# Fitting a minibinder to a helix-turn-helix regulator

How can a small protein cover exposed hydrophobic side chains while also satisfying the charges and backbone groups around them? That is the problem at this site on a helix-turn-helix transcriptional regulator from Microbacterium, where strands rich in valine and leucine adjoin an arginine-bearing loop. Every structure and outcome here is computed, not measured.

Target sequence: MQRAIADRRLVRVAYEGAARSGPSVLLPLVVGSRGARWYLLAAPARNGTADLDGIRTYRVDRIIALDVLEEHGAPPDGFDGPALWRRMVEEVEGLRGEARALVRVEPWALRALRDRFGRQGRPVDGRPHVVEVRAQSVPALAEQLAGWADAIEVLEPTEVRRALRELGERIVRRHRDP

Starting binder, with two helices and a trailing loop: MSEEEARKQLKELADILLELLAILVQNGSLSEEDEKKKEEVAQKMKDIYIKVYGFPEEDFSVIIIIQ

Folding the sequences together gives this model.
């Protein structure tokens, strides 16, 4: 027997900022809370069939109207609600760093850098001028570090050092003197 | 509990949550009674996902309501 995932009632949602399209009929996939905000993850539905490529995240406090319909729809094959929610949280809030670096920071920049990185910037025991920084990816980490210029030096890993250098080379190349 | 029973309970809980969400959108807030109901439903769903589907408890730093 195939799973009976097809028993989810559709909703009609009018969303803030969607002036031309009007209300959309959606298959609700995940409803969750993060911080003080509620989110609805849902896919457009036509004749009870959900469009997997159209899944979007809706802030509940931006929903103007929501009607629960009698019609039902089916989630996409292989749908995993908890995995989708986890991915949304990671994407929106950056709660899990996939890349990290040890960064030497000039004394005058240390407080500002730690404030900027928050929980993603941890002190290193025994090394007061070194901070462990994290981000979702190596490119993202390089982007976040680039603005600090010569106030910082990436000590490790070599991969992050290289990414930062390459980013700097691209910036110089694009912005040559007129 | 079995995966079949979990799916059935999650479906019932999700229907309740969707109706409460519709009320929240329409009224801008929930009554104290409906807020309690929302929290109860969300907690039951969380418990099922942890117990039956093996999700780590840390994934639920907030209330997560699925399907």
């Amino acid at each position: 027997m195939q799973r009976a995932i097809a028993d989810r009632r559709l909703v009609r949602v009018a969303y803030e900022g969607a002036a031309r399209s009007g209300p959309s009929v959606l298959l609700p996939l995940v409803v969750g809370s993060r911080g003080a905000r509620w989110y609805l993850l849902a896919a457009p539905a036509r004749n009870g069939t959900a469009d997997l490529d159209g899944i979007r995240t809706y802030r509940v406090d931006r929903i103007i109207a929501l009607d629960v319909l009698e019609e039902h729809g089916a989630p996409p094959d292989g749908f995993d609600g908890p995995a989708l929610w986890r991915r949304m949280v990671e994407e929106v809030e950056g709660l899990r760093g996939e890349a990290r670096a040890l960064v030497r920071v000039e004394p005058w920049a240390l407080r500002a850098l730690r404030d900027r990185f928050g929980r993603q910037g941890r002190p290193v025991d025994g090394r007061p001028h070194v901070v462990e920084v994290r981000a979702q990816s190596v490119p993202a980490l390089a982007e976040q570090l680039a603005g600090w210029a010569d106030a910082i030096e990436v000590l490790e890993p070599t991969e992050v050092r290289r990414a930062l250098r390459e980013l700097g080379e691209r910036i110089v190349r694009r912005h040559r003197d007129p | 509990m079995s995966e079949e029973e979990a799916r059935k309970q999650l479906k019932e809980l999700a229907d309740i949550l969707l109706e409460l969400l519709a009320i929240l959108v329409q009224n801008g807030s929930l009554s104290e009674e409906d807020e309690k109901k929302k929290e109860e439903v969300a907690q039951k769903m969380k418990d099922i996902y942890i117990k039956v589907y093996g999700f780590p408890e840390e994934d639920f730093s907030v209330i997560i309501i699925i399907q």

All substitutions are in the 67-residue binder. Each variant is made from and compared with the parent sequence, the best design so far.

## Variant 1

Q: What follows from changing lysine 38 to methionine in helix 2?

A: Predicted affinity rises, and the substitution is kept. Both side chains rest against target Trp38, but methionine carries no charge, which probably suits this aromatic surface. The binder also shifts, and its Ile66 reaches target Arg8.

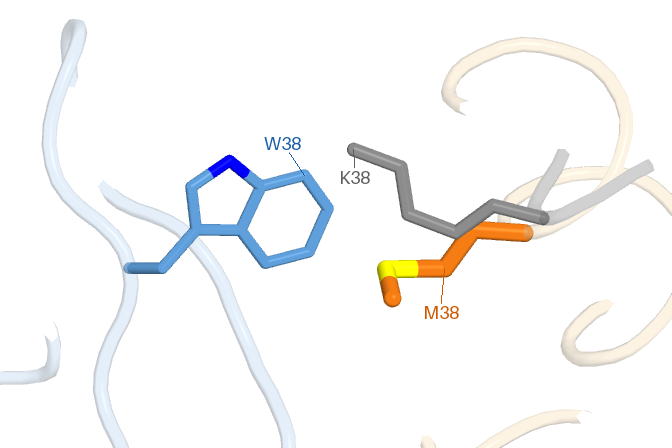
Lysine 38 to methionine beside target Trp38, with the old side chain gray, the new one orange and target residues blue. Throughout, dashed lines are the polar contacts of just the one model drawn; only those that persist from model to model count as bonds in the text.

## Variant 2

Q: How does tyrosine 53 to phenylalanine, in helix 2, fare?

A: It is predicted to be tolerated, with no clear gain, so the parent stays. Either ring lies against target Ala4, suggesting that the hydroxyl adds little.

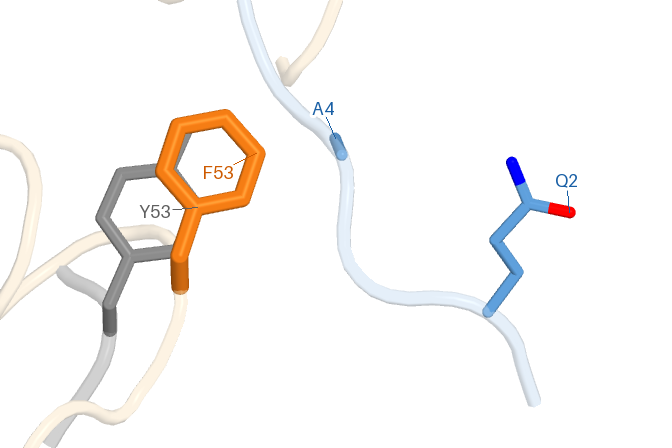
Tyrosine 53 to phenylalanine, with target Gln2 and Ala4.

## Variant 3

Q: What about glutamine 26 to lysine in helix 1, with valine 62 to glycine in the loop?

A: The pair is expected to enhance affinity and enters the parent sequence. Position 26 has no lasting target contact either way, and glycine gives up valine's contact with target Arg96. The binder resettles, bringing its Asp15 and Leu18 against target Arg9 and its Tyr53 against target Arg3. Glycine's flexibility may permit this, but neither substitution is tested alone.

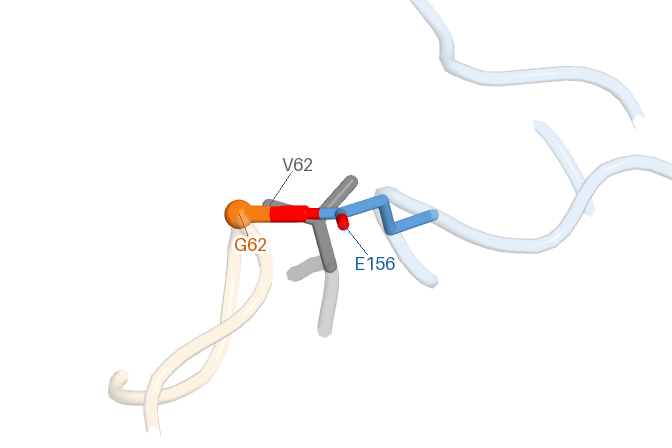
Valine 62 to glycine, with target Glu156 and the old binder overlaid on the new pose.

## Variant 4

Q: What happens with arginine 7 to lysine in helix 1 and methionine 38 to arginine?

A: The variant comes out behind in the prediction. Lys7 meets target Ala6, which arginine only grazes, and Arg38 still lies on target Trp38. Returning a charge to that aromatic contact may be costly, although position 7 could also be responsible.

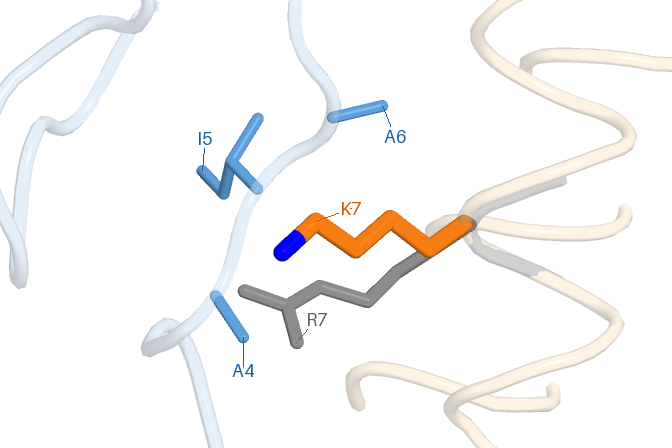
Arginine 7 to lysine, with target Ala4, Ile5 and Ala6.

## Variant 5

Q: What does arginine 7 to histidine do alone?

A: It is computed to be unfavorable. Histidine sits against target Ile5 and Ala6, making more contact than arginine, so the contacts do not explain the loss.

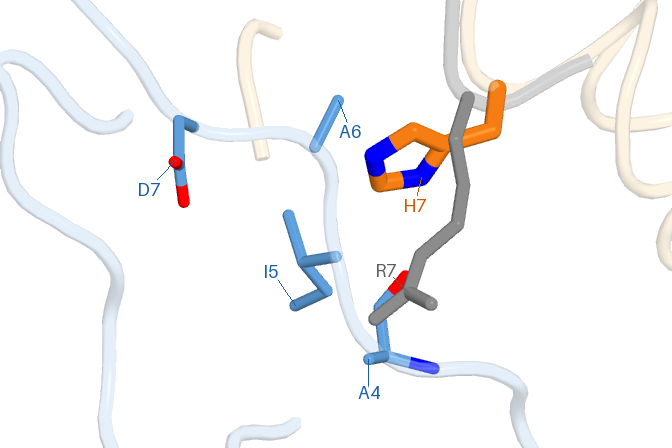
Arginine 7 to histidine, with target Ala4, Ile5, Ala6 and Asp7.

## Variant 6

Q: How do leucine 18 to alanine in helix 1 and glutamate 32 to aspartate in helix 2 fare?

A: Predicted affinity falls. Leucine spans target Arg9, Pro28 and Val68, whereas alanine reaches only Val68, and the binder moves. Position 32 has no steady target contact in either form, making the lost hydrophobic bulk the likelier cause.

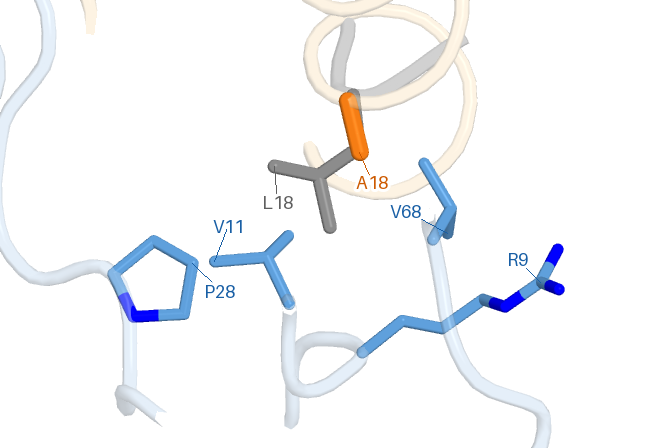
Leucine 18 to alanine, with target Arg9, Val11, Pro28 and Val68.

## Variant 7

Q: What comes of phenylalanine 55 to methionine and isoleucine 64 to valine, both in the loop?

A: Together they are expected to reduce affinity. Met55 keeps phenylalanine's contact with target Pro82 but loses target Gln2. Val64 forms a backbone hydrogen bond with target Val31, which isoleucine only brushes. Losing the ring may outweigh that bond, though the effects cannot be separated.

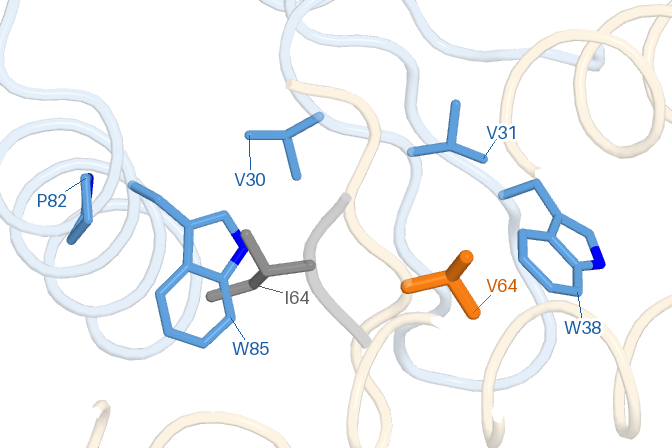
Isoleucine 64 to valine, with target Val30, Val31, Trp38, Pro82 and Trp85.

## Variant 8

Q: What is the effect of glutamate 57 to histidine in the loop?

A: It is predicted to be severely damaging. Neither residue holds a steady target contact, yet the binder shifts: its Asp15, Tyr53 and Asp59 leave target Arg9, Arg3 and Pro82, respectively, while its Tyr49 and Phe60 meet target Trp85. Glutamate may act indirectly, through charge or loop shape.

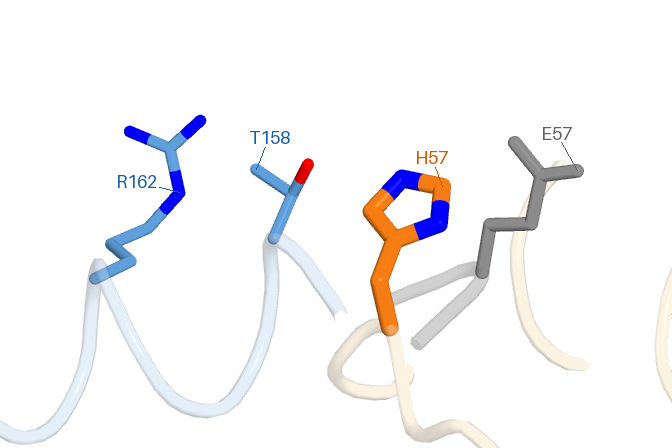
Glutamate 57 to histidine, with target Thr158 and Arg162.

## Variant 9

Q: What about glutamate 35 to alanine in helix 2, with glycine 62 to valine?

A: Predicted affinity drops. Neither position steadily touches the target before or after, but the binder moves and its Asp59 loses a salt bridge to target Arg86. This fits a role for glycine in the loop's shape, without excluding an effect of Ala35.

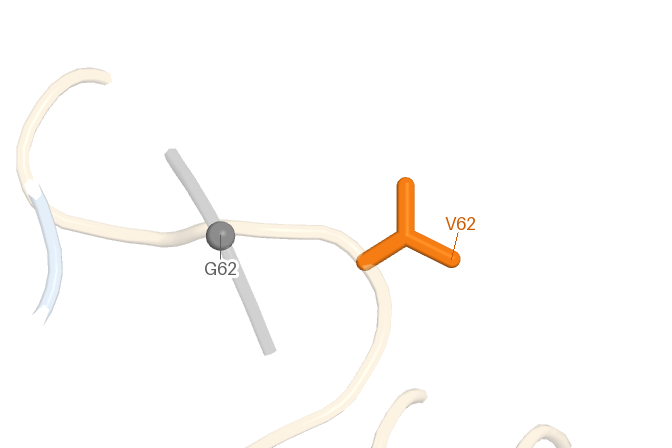
Glycine 62 to valine, with the old binder overlaid on the new pose and no target residue near enough to draw.

## Variant 10

Q: How do lysine 36 to methionine and tyrosine 53 to serine, both in helix 2, perform?

A: The combination is computed to be unfavorable. Position 36 makes no lasting target contact either way. Tyr53 leans on target Arg3, whereas serine only skims target Met1, so the missing ring is a plausible cause.

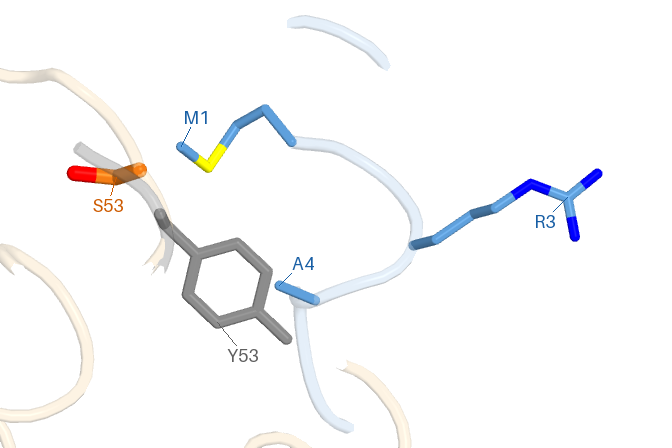
Tyrosine 53 to serine, with target Met1, Arg3 and Ala4.

## Variant 11

Q: What follows from glutamate 35 to glutamine and glutamate 39 to alanine in helix 2?

A: Predicted affinity is essentially unchanged, and the parent stays. Neither position engages the target steadily, before or after, so these charges appear dispensable.

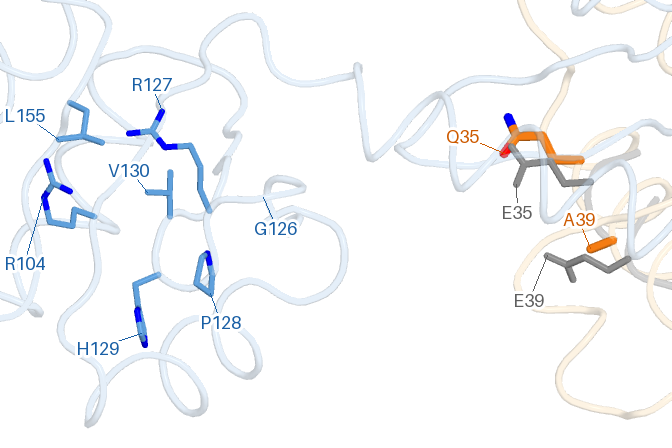
Glutamate 35 to glutamine and glutamate 39 to alanine, with target residues including Arg104, Arg127 and His129.

## Variant 12

Q: What happens with lysine 11 to serine in helix 1 and phenylalanine 55 to tyrosine?

A: The pair comes out ahead in the prediction and is carried forward. Lysine only grazes the target, whereas Ser11 hydrogen-bonds to the backbone of target Asp7. Tyr55 keeps target Pro82, trades target Gln2 for Met1 and Arg3, and hydrogen-bonds to the backbone of target Ala4. Binder Asp15 also gains hydrogen bonds to target His72 and the backbone of target Arg9. Both new hydroxyls may suit this exposed backbone, but their contributions are not separated.

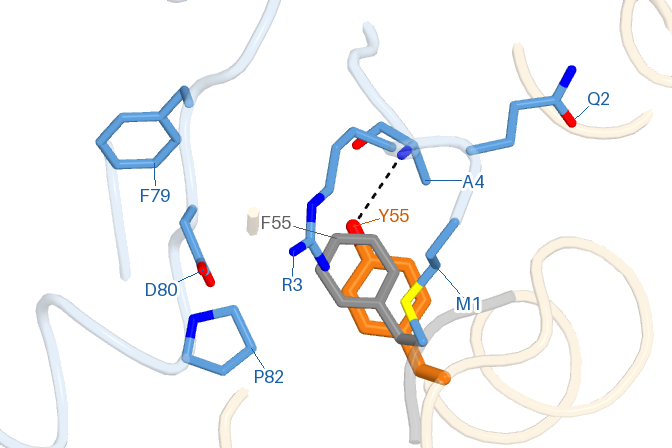
Phenylalanine 55 to tyrosine, with target residues including Met1, Arg3, Ala4 and Pro82.

## Variant 13

Q: How do aspartate 59 to serine and isoleucine 65 to lysine, both in the loop, fare?

A: Predicted affinity falls sharply. Ser59 touches target Trp85 but loses aspartate's contact with target Pro82 and salt bridge to target Arg86. Lys65 keeps the backbone hydrogen bond to target Val31 but loses isoleucine's hold on target Trp38. Binder Tyr55 also loses its bond to target Ala4. Either substitution could be costly.

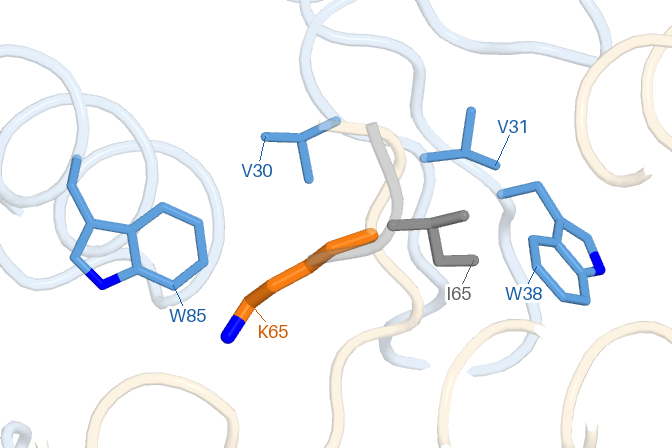
Isoleucine 65 to lysine, with target Val30, Val31, Trp38 and Trp85.

## Variant 14

Q: What about arginine 7 to glutamine with tyrosine 53 to phenylalanine?

A: The variant comes out behind in the prediction. Gln7 replaces a glancing contact with a hydrogen bond to the backbone of target Arg3. Phe53 keeps target Ala4 and adds Arg3, while binder Tyr55 loses that arginine. Since Phe53 is tolerated in an earlier parent, suspicion falls on position 7.

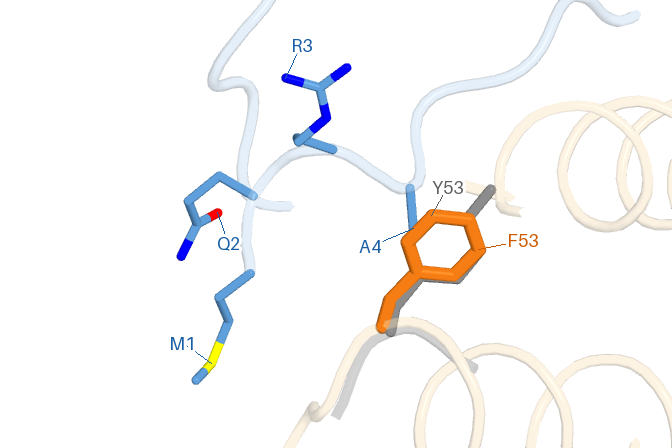
Tyrosine 53 to phenylalanine, with target Met1, Gln2, Arg3 and Ala4.

## Variant 15

Q: What comes of aspartate 15 to histidine in helix 1 and aspartate 59 to isoleucine?

A: They are expected to reduce affinity. His15 still touches target Arg9 but lacks aspartate's hydrogen bonds to that residue's backbone and to target His72. Ile59 trades target Pro82 and the Arg86 salt bridge for target Trp85 and Val89. Binder Glu19 also loses its salt bridge to target Arg9. The new hydrophobic contacts apparently cannot repay the polar losses.

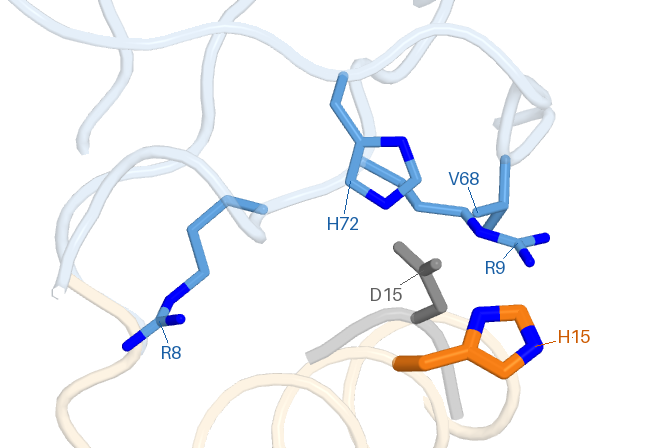
Aspartate 15 to histidine, with target Arg8, Arg9, Val68 and His72.

## Variant 16

Q: How do tyrosine 53 to glutamate and glutamine 67 to asparagine, at the loop's tip, perform?

A: The pair is predicted to be damaging. Glu53 loses the ring's contact with target Ala4. Asn67 keeps a backbone hydrogen bond to target Arg8 but loses glutamine's bonds to the backbone of target Ala4 and Gly81, and its contact with target Phe79. Asparagine may be too short, though either change could account for the result.

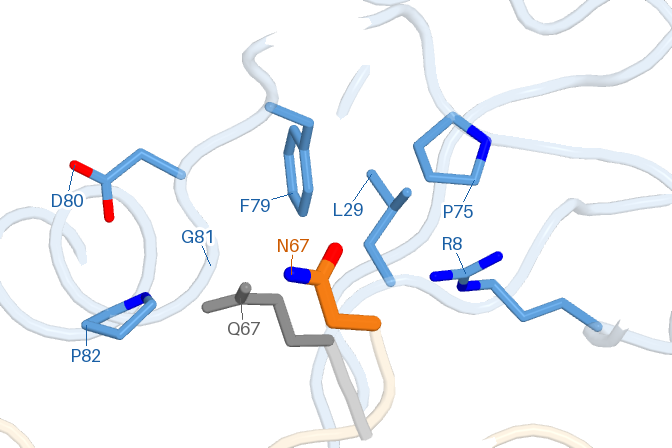
Glutamine 67 to asparagine, with target residues including Arg8, Phe79 and Gly81.

## What this target wants

Variant 12 is the best overall, far ahead of the start in the prediction and with a confidently modelled interface. It carries Ser11, Lys26, Met38, Tyr55 and Gly62.

Final sequence: MSEEEARKQLSELADILLELLAILVKNGSLSEEDEKKMEEVAQKMKDIYIKVYGYPEEDFSGIIIIQ

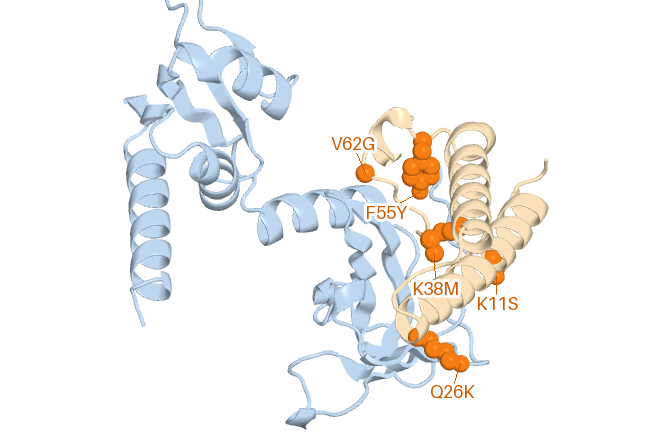
The final complex, with the target pale blue, the binder pale orange and side chains that differ from the start as orange spheres.

The predictions favor a hydrophobic center. Binder Leu17, Leu18, Leu21, Leu24 and Val25 cover a patch including target Pro28, Val31, Val60, Leu66 and Val68, although only Leu18 is varied. Uncharged Met38 and Ile65 on the binder suit target Trp38, and binder Ile64 lies on target Pro82 and Trp85.

Around that center, they favor a ring at binder position 53 and hydrogen-bonding partners for the target's backbone: Ser11, Asp15, Tyr55 and Gln67. Acidic binder residues at 19 and 59 pair with target Arg9 and Arg86. Much of this evidence comes from paired substitutions.

The predictions also favor keeping binder Arg7, Glu57 and probably Gly62, despite their sparse contacts. They argue against placing positive charge against target Trp38, shrinking binder Leu18, or exchanging the binder's interface aspartates for neutral residues.